The binder covered a patch of beta strands and adjoining loops on the target, an Alphaproteobacteria protein of the polyketide cyclase/dehydrase and lipid transport family. This surface mixed charged and polar side chains with a few small hydrophobic ones.

Target sequence: MITDVMHIRCPAAKAYDFMADARNETRWNSGVAEVELRSGEPIGEGTQFMVVDKRGQHDVTITGYNRPETLSFVVRSASMDVQIDYLLTEADGVTTMTGRFNAKGKGAMRFMLPMLVPLIRRDLAREHANFIRLCETPG

Starting antibody Fv: VH: QVQLVQSGAEVKKTGSSVKVSCKASGYLFNKRGVHWVRQAPGQALEWMGHFYAKVGLTKYNDKFKGRVTLTVDRSMSTAYMELSSLRSEDTAMYYCKTKLDYIWYWGQGTMVTVSS VL: DIVMTQSPDSLAVSLGERATINCKSSQSLVYSEKSRNFVTWYQQKPGQPPKLLIYWASKRLSGVPDRFSGSGSGTDFTLTISSLQAEDVAVYYCQNDLSSPTTFGQGTKVEIK

The two are predicted to dock like this:
């Protein structure tokens, strides 16, 4: 279980929509090479993306969609499944976006995952800093 | 517009190597994978492998048993396919391709002829 | 790897008549129950790279004549040329577009009878 909190000087709806369309992830996550929408428009609950990163091709599904307040994903791969839950609140022109990341390793990864958490937390914070920066950029 | 421009035709002897280039333009090269496909005369299209430069992801068709090496020059937006230990059955048209907005774009092809 | 199998291997059709090409995949090419079917069809003439005709099993690329249509779902797909023209003489390929490797059918040669 990893929790990360972002404070973003933008409307909640902007941050929500930027995160919900996983095709935007190539812009803020240096570890993601390609994203393709595999279901149809519009983006919502049940939307599916194909994602390519250094480990290969993964499935991403929006499992919860309550714009602009809550957003949930499941990332399915050969080595692990990751449940991601975001909560957004807005006050005084600042969106607080809290992400909870629950990874379940498969096979040998079940035993390695606890030892990797500090590194994953650090990498996640770095990529979320890119997310914040892009959300705060006009346009 | 998306364009993939490949290097010119090659004539090679068995046992040597060939390196085919594929220069990309009209899209963000680092945000897309480059795939390589070949076609021997009169034969079907055969996937050789792909390379995603941003993250260093490579995958090869096991048929080639490590004879294929895919690389890129990110500053030149150019992908390379090198095939070593050439055999006469490697005589084929070699293509690069990339996908953008659900559409595959292909290079013009590079004919590689292998003779003894 | 997903195996793509085309039938027939060759087809002779009179000008103005219907040509039908089948493609079967070894596993479903539907990403999810309500998603597209990830099959791409190509036309290839001698000395040229493959030309994309149809993606998502049935979506015709802009500029491709209306006589070309694609259909099917799951594992069974069809390319139809409703009224064969002389310029349609070519080899046609289906391609798995669901995952890498993007494997191809063996091709179907279409000729004028």
């Amino acid at each position: 279980m990893i929790t990360d909190v972002m404070h973003i000087r933008c409307p909640a709806a902007k941050a929500y929509d930027f995160m919900a369309d996983a095709r935007n992830e190539t812009r803020w996550n240096s570890g993601v090479a390609e994203v393709e929408l595999r279901s149809g428009e519009p983006i919502g609950e049940g939307t599916q993306f194909m994602v390519v990163d250094k480990r290969g091709q993964h499935d991403v599904t929006i499992t919860g969609y309550n714009r602009p307040e809550t957003l949930s994903f499941v990332v399915r791969s050969a080595s692990m499944d990751v449940q991601i839950d975001y909560l957004l609140t807005e006050a005084d022109g600042v969106t607080t976006m809290t992400g909870r990341f629950n990874a379940k390793g498969k096979g040998a990864m079940r035993f390695m995952l606890p030892m990797l958490v500090p590194l994953i937390r650090r990498d996640l914070a770095r990529e979320h800093a890119n997310f914040i920066r892009l959300c705060e950029t006009p346009g | 517009q998306v364009q993939l421009v490949q290097s010119g035709a090659e004539v090679k002897k068995t046992g040597s190597s060939v390196k085919v280039s594929c220069k990309a333009s009209g899209y963000l090269f680092n945000k897309r994978g480059v795939h390589w496909v070949r076609q021997a005369p009169g034969q079907a299209l055969e996937w050789m492998g792909h390379f995603y430069a941003k993250v260093g992801l490579t995958k090869y068709n096991d048929k080639f048993k490590g004879r294929v090496t895919l690389t890129v020059d990110r500053s030149m937006s150019t992908a390379y396919m090198e095939l070593s230990s050439l055999r006469s059955e490697d005589t084929a048209m070699y293509y690069c391709k990339t996908k953008l907005d659900y559409i595959w774009y292909w290079g013009q092809g590079t004919m590689v002829t292998v003779s003894s | 790897d997903i195996v793509m199998t085309q039938s027939p291997d060759s087809l002779a059709v009179s000008l103005g008549e219907r040509a039908t090409i089948n493609c079967k995949s070894s596993q479903s090419l539907v990403y999810s129950e309500k998603s597209r079917n990830f099959v791409t069809w190509y036309q290839q003439k001698p000395g040229q790279p493959p030309k994309l005709l149809i993606y998502w099993a049935s979506k015709r690329l802009s500029g491709v004549p209306d006589r070309f249509s694609g259909s099917g779902s799951g594992t069974d797909f069809t390319l139809t040329i409703s009224s064969l023209q002389a310029e349609d003489v070519a080899v046609y390929y289906c391609q798995n577009d669901l995952s890498s490797p993007t494997t191809f059918g063996q091709g179907t040669k279409v000729e004028i009878k």

All structures and effects described here were predicted by a model, and none was tested in the laboratory. Binder residues are marked HC or LC for the heavy or light chain, and unmarked residues belong to the target. Numbering is sequential along each chain.

At the start, the second HC binding loop lay over Ala33 and its neighbors, the third met Glu36, and the LC loops reached Arg38, Gln48, Gln57 and Asp59.

Trial 1 made LC Glu33Asn + LC Ser100Glu. The original glutamate had no lasting target contact, and the serine only grazed Gln57. The pair outperformed the starting design in silico and became the current lead. LC Asn33 found no steady partner, while LC Glu100 hydrogen-bonded to Gln57 through its backbone, and HC Tyr52 lost its hydrogen bond to Glu34. Better loop placement may have helped, but neither substitution could be credited alone.

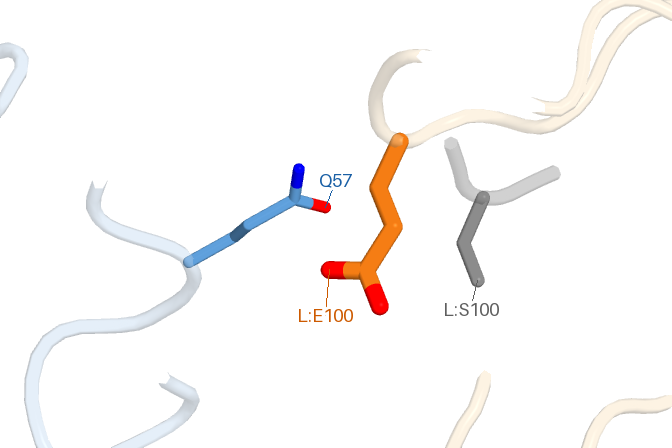
LC Ser100Glu is shown beside Gln57, with the old side chain gray, the new one orange and the target blue. Throughout, dashed lines are the polar contacts of just the one model drawn; the text goes by what most predictions agree on, which may be fewer bonds.

Trial 2 tried HC Val55Ile + LC Ser99Thr. The valine rested against Gly31, Ala33 and target Lys54, and the serine brushed Gln57. By the model, the variant was about as likely to bind as the current lead, which stayed. Isoleucine added contact with Asp53 and a backbone hydrogen bond to target Lys54, but neighboring residues lost some packing, perhaps canceling the gain.

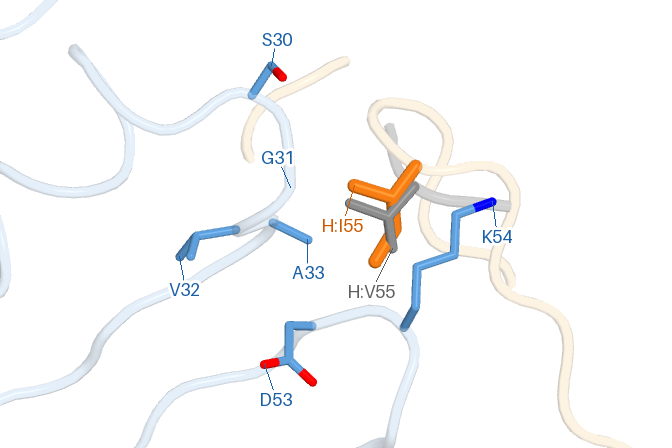
HC Val55Ile is shown with target Gly31, Ala33, Asp53 and Lys54.

Trial 3 combined HC Lys99Glu + LC Tyr31Asn + LC Ser32Ile. The lysine formed a salt bridge with Glu36, though close to the like-charged Arg38. The tyrosine lay against Gln48 and Asp59, and the serine hydrogen-bonded to Gln48. The set was predicted to destabilize the complex greatly and was dropped. The binder shifted, bringing LC Ile32 against Lys14, Asp17 and Phe18. Repulsion from Glu36 and loss of the aromatic ring may both have dislodged it.

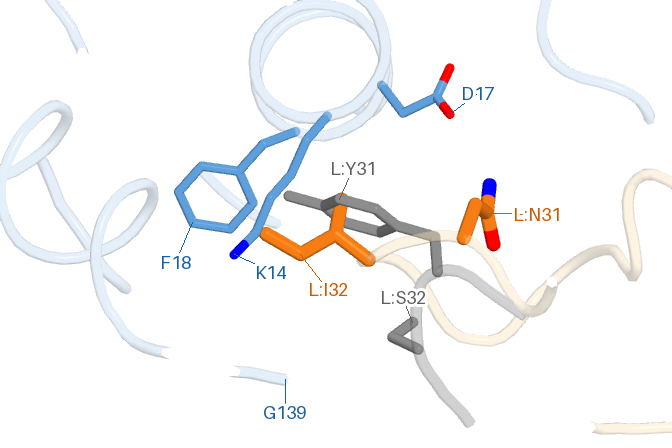
LC Tyr31Asn + LC Ser32Ile are shown near Lys14, Asp17 and Phe18, with the two binders superimposed.

Trial 4 tested LC Arg36Asn + LC Ser99Thr. The arginine hydrogen-bonded to the Ser39 backbone, and the serine sat at the edge of Gln57. The change was computed to be roughly neutral and was not kept. Asparagine only skimmed Arg38 and threonine stayed peripheral, suggesting that the Ser39 bond was dispensable.

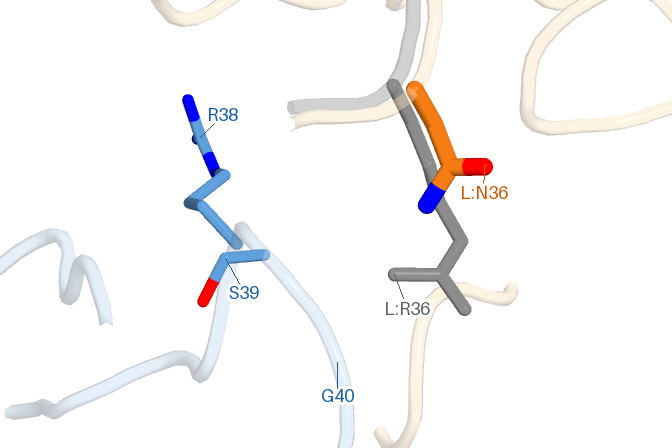
LC Arg36Asn is shown beside Arg38, Ser39 and Gly40.

Trial 5 introduced HC Leu57Gln + LC Phe38Ile. The leucine leaned on target Lys54 and Gly56, and the phenylalanine on Arg38. This variant underperformed the current lead in silico and was set aside. Both replacements kept those partners, and glutamine added Asp53, so the contacts did not explain the decline. Possibly a flat ring suited arginine's planar guanidinium group better than a branched chain did.

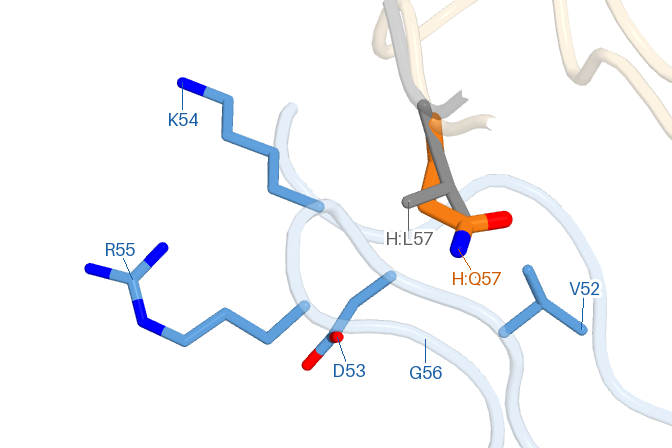
HC Leu57Gln is shown with target Asp53, Lys54 and Gly56.

Trial 6 made HC Tyr52Ala + HC Val55Thr. The tyrosine covered Ala33 and Val52, next to the valine's patch of Gly31, Ala33 and target Lys54. The model found this variant far less likely to bind, and it was discarded. Alanine scarcely reached the target, and threonine retained only Ala33. New hydrogen bonds to Glu34 and Asn29 formed elsewhere but apparently could not replace the lost packing.

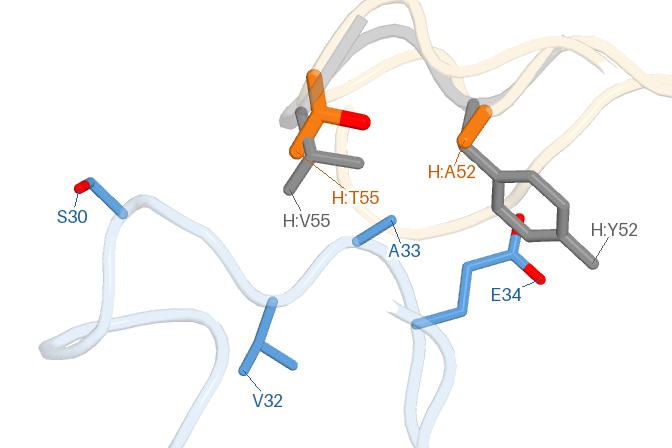
HC Tyr52Ala + HC Val55Thr are shown near Val32, Ala33 and Glu34, with the two binders superimposed.

Trial 7 brought together HC Arg32Trp + HC Tyr52Leu + LC Arg36Asp. The old residues supplied, respectively, a salt bridge to Glu34, packing against Ala33 and Val52, and the Ser39 bond. The combination was computed to be highly unfavorable and was rejected. The model could not place the binder reliably, so no new contacts could be read. Losing both charge pairing and the tyrosine ring around Glu34 was a plausible cause.

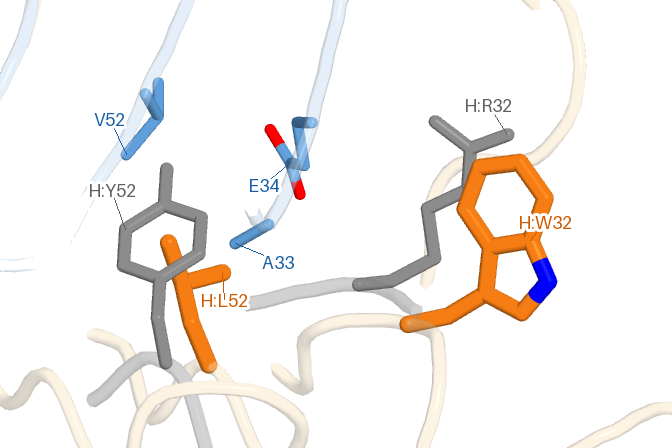
HC Arg32Trp + HC Tyr52Leu are shown with Ala33, Glu34 and Val52.

Trial 8 tried HC Lys31Ser + LC Asn33Gly + LC Leu98Phe. The lysine lightly touched Ala33 and Glu34, the asparagine had no steady partner, and the leucine's backbone hydrogen-bonded to Arg38 and Gln57. These substitutions were predicted to stabilize the complex, and all were carried into the current lead. Their own contacts were unchanged. Elsewhere, HC Arg32 gained packing against Glu34, the HC Gly33 backbone bonded to that glutamate, and LC Tyr31 bonded to Arg38, while LC Ser32 lost its bond to Gln48. The benefit may have come from subtle loop adjustments, with no single substitution isolated.

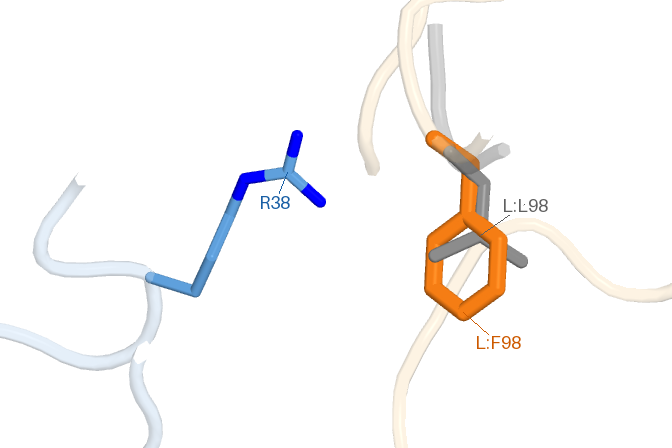
LC Leu98Phe is shown beside Arg38.

Trial 9 tested LC Tyr31Trp + LC Glu100Ser. The tyrosine nestled among Arg38, Gln48 and Asp59, hydrogen-bonding to the charged pair, and the glutamate's backbone bonded to Gln57. In silico, the variant underperformed by a wide margin and was dropped. Tryptophan still touched Gln48 and Asp59, but the hydrogen bonds at both positions vanished, as did the HC Arg32 salt bridge. A bulkier ring without a hydroxyl probably fitted this polar site poorly, though the return to serine may also have mattered.

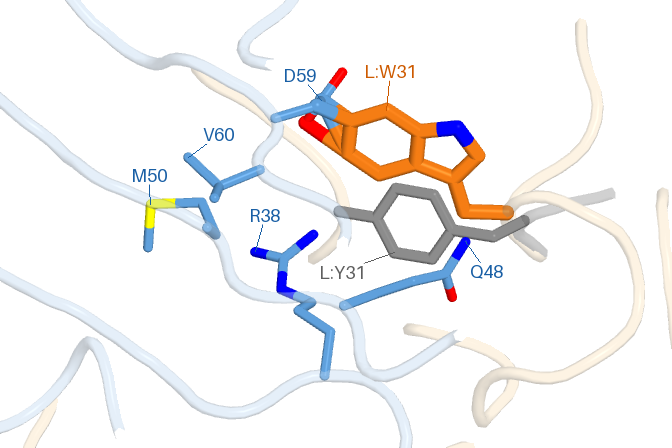
LC Tyr31Trp is shown with Arg38, Gln48, Met50 and Asp59.

Trial 10 introduced LC Phe98Gln + LC Ser99Gly, where the phenylalanine's backbone held Arg38 and Gln57 and the serine grazed Gln57. Binding became much less likely, by the model, and the current lead stood. Those contacts survived, but the LC Asp97 backbone lost its bond to Arg38, and bonds to Gly46 and Glu34 disappeared. Removing a ring and adding a flexible glycine may have loosened the loop.

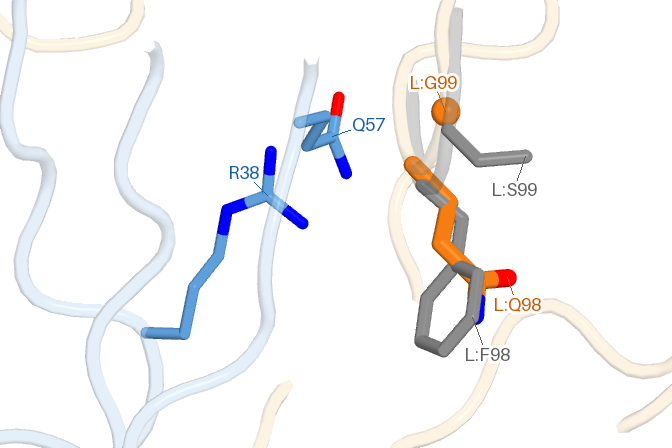
LC Phe98Gln + LC Ser99Gly are shown beside Arg38 and Gln57.

Trial 11 combined HC Val55Arg + LC Arg36Asn + LC Phe38Ile. The valine sat against Gly31, Val32, Ala33 and target Lys54, while the LC residues touched Ser39 and Arg38. Strong destabilization was predicted, and the set was not kept. No dependable binding arrangement emerged. Because LC Arg36Asn had been tolerated earlier, the likelier causes were the lost ring and a long, positive side chain beside target Lys54.

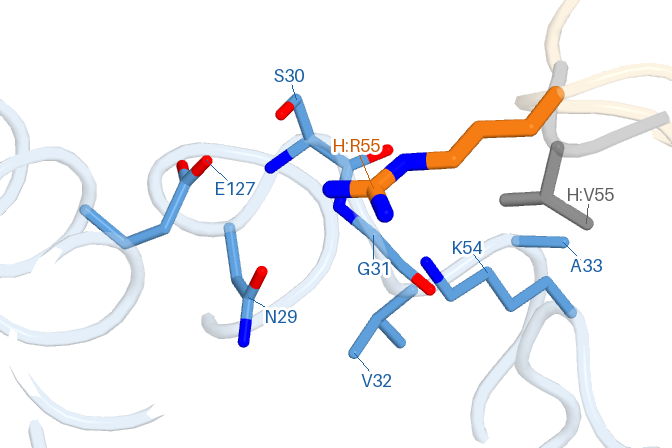
HC Val55Arg is overlaid on the current lead's pose near target Gly31, Val32, Ala33 and Lys54.

Trial 12 made HC Lys99Tyr + LC Tyr31His + LC Lys34Leu. HC Lys99 paired with Glu36, the tyrosine bridged Arg38 and Asp59, and LC Lys34 touched Ser39 and bonded to the Gly46 backbone. Computed to be very unfavorable, the variant was discarded. Its position on the target was uncertain. Neither lysine replacement carried a positive charge and histidine had less reach than tyrosine, so several polar links may have failed together.

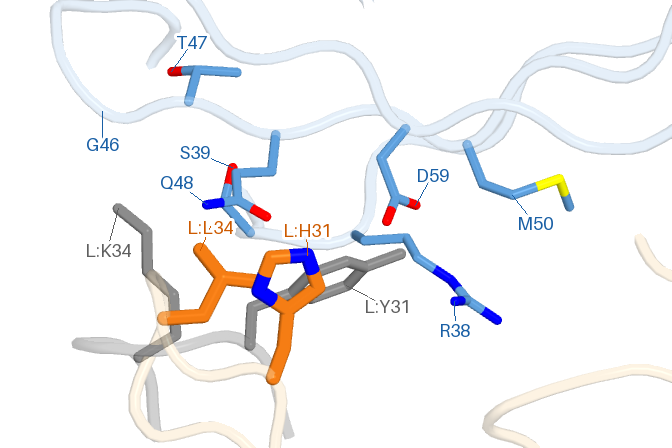
LC Tyr31His + LC Lys34Leu are shown with Arg38, Ser39, Gly46, Gln48 and Asp59.

Trial 13 tried HC Tyr52Arg + LC Tyr31Phe. The HC tyrosine covered Ala33, Glu34 and Val52, and the LC tyrosine bonded to Arg38 and Asp59. The pair underperformed in silico and was set aside. Arginine kept the packing and added a salt bridge to Glu34, while phenylalanine kept its packing but lost the hydrogen bonds. This pointed to the missing LC hydroxyl, although HC Leu57 and LC Lys34 also lost contacts and the arginine may have contributed.

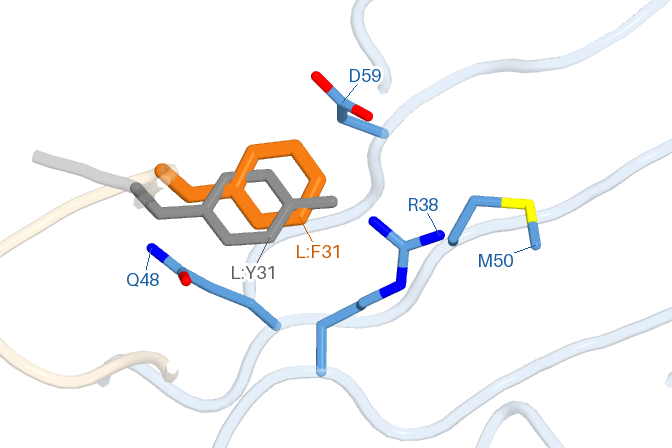
LC Tyr31Phe is shown with Arg38, Gln48, Met50 and Asp59.

Trial 14 tested HC Arg32Leu + HC Leu57Phe + HC Tyr102Asp. The arginine paired with Glu34, the leucine touched target Lys54 and Gly56, and the tyrosine lay on Glu36 while bonding to the Leu37 backbone. The variant was far less likely to bind, by the model, and was rejected. It could not be positioned with confidence. Removing a positive charge and adding a negative one probably suited these target glutamates poorly.

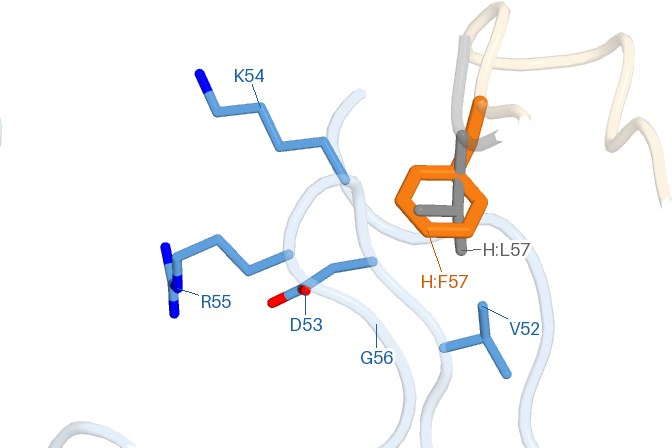
HC Leu57Phe is overlaid on the current lead's pose near target Asp53, Lys54 and Gly56.

Trial 15 introduced HC Val55Met + HC Leu57Pro + LC Ser99Ala. The valine and leucine spanned the surface from Gly31 and Ala33 across to Gly56, and the serine brushed Gln57. The set was predicted to destabilize the complex severely and was dropped. Methionine reached Asp53 but left Gly31 and Val32, proline made no lasting contact, and alanine stayed peripheral. The HC Arg32 salt bridge also disappeared. Proline's constrained backbone may have distorted its loop.

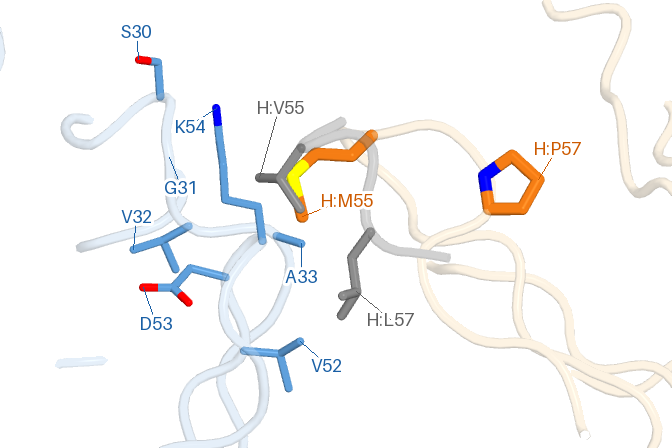
HC Val55Met + HC Leu57Pro are shown with target Gly31, Ala33, Asp53 and Lys54.

Trial 16 combined HC Tyr52Asp + HC Leu57Tyr + LC Glu100Pro. The tyrosine lay over Ala33, Glu34 and Val52, the leucine met target Lys54 and Gly56, and the glutamate's backbone bonded to Gln57. The result was computed to be strongly unfavorable, leaving the current lead in place. No trustworthy complex emerged. Aspartate may have repelled Glu34, and proline, lacking an amide hydrogen, may have disturbed the backbone bonding.

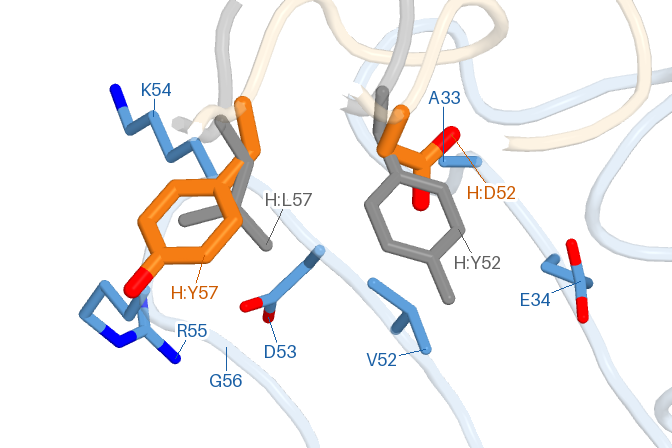
HC Tyr52Asp + HC Leu57Tyr are overlaid on the current lead's pose near target Ala33, Glu34, Val52 and Lys54.

The best design came from trial 8 and far outperformed the start in silico. Its net substitutions were HC Lys31Ser + LC Glu33Gly + LC Leu98Phe + LC Ser100Glu.

Final sequence: VH: QVQLVQSGAEVKKTGSSVKVSCKASGYLFNSRGVHWVRQAPGQALEWMGHFYAKVGLTKYNDKFKGRVTLTVDRSMSTAYMELSSLRSEDTAMYYCKTKLDYIWYWGQGTMVTVSS VL: DIVMTQSPDSLAVSLGERATINCKSSQSLVYSGKSRNFVTWYQQKPGQPPKLLIYWASKRLSGVPDRFSGSGSGTDFTLTISSLQAEDVAVYYCQNDFSEPTTFGQGTKVEIK

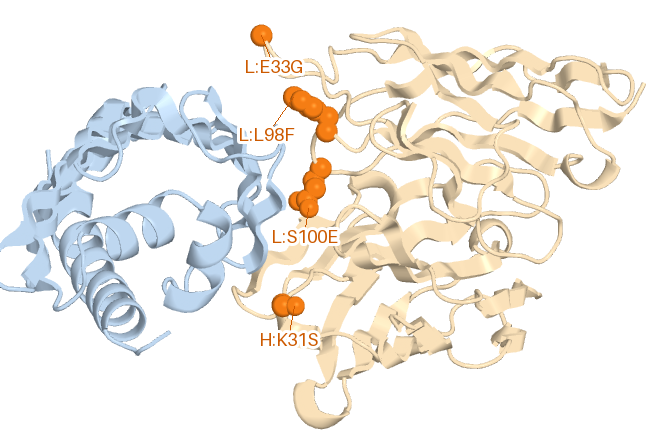
The whole final complex is shown with the target pale blue, the binder pale orange and side chains that differ from the start as orange spheres.

Since substitutions always came in groups, preferences at single positions remained inferences. The predictions favored positive partners for the target's glutamates, HC Arg32 for Glu34 and HC Lys99 for Glu36, with HC Tyr102 alongside. Around Ala33 and target Lys54, they favored the ring of HC Tyr52, a branched hydrophobic valine or isoleucine at HC position 55, and HC Leu57, while HC Lys54, never varied, bonded to the target backbone. Around Arg38, they favored both the ring and hydroxyl of LC Tyr31, aromatic LC Phe38 and LC Phe98, and a third LC loop presenting its backbone to Arg38 and Gln57. They disfavored combinations that put acids near the glutamates, replaced the contacting tyrosines, or introduced proline or glycine into the second HC or third LC loop. The predicted gains came from changing peripheral or backbone-bonding positions while keeping the main contacting side chains.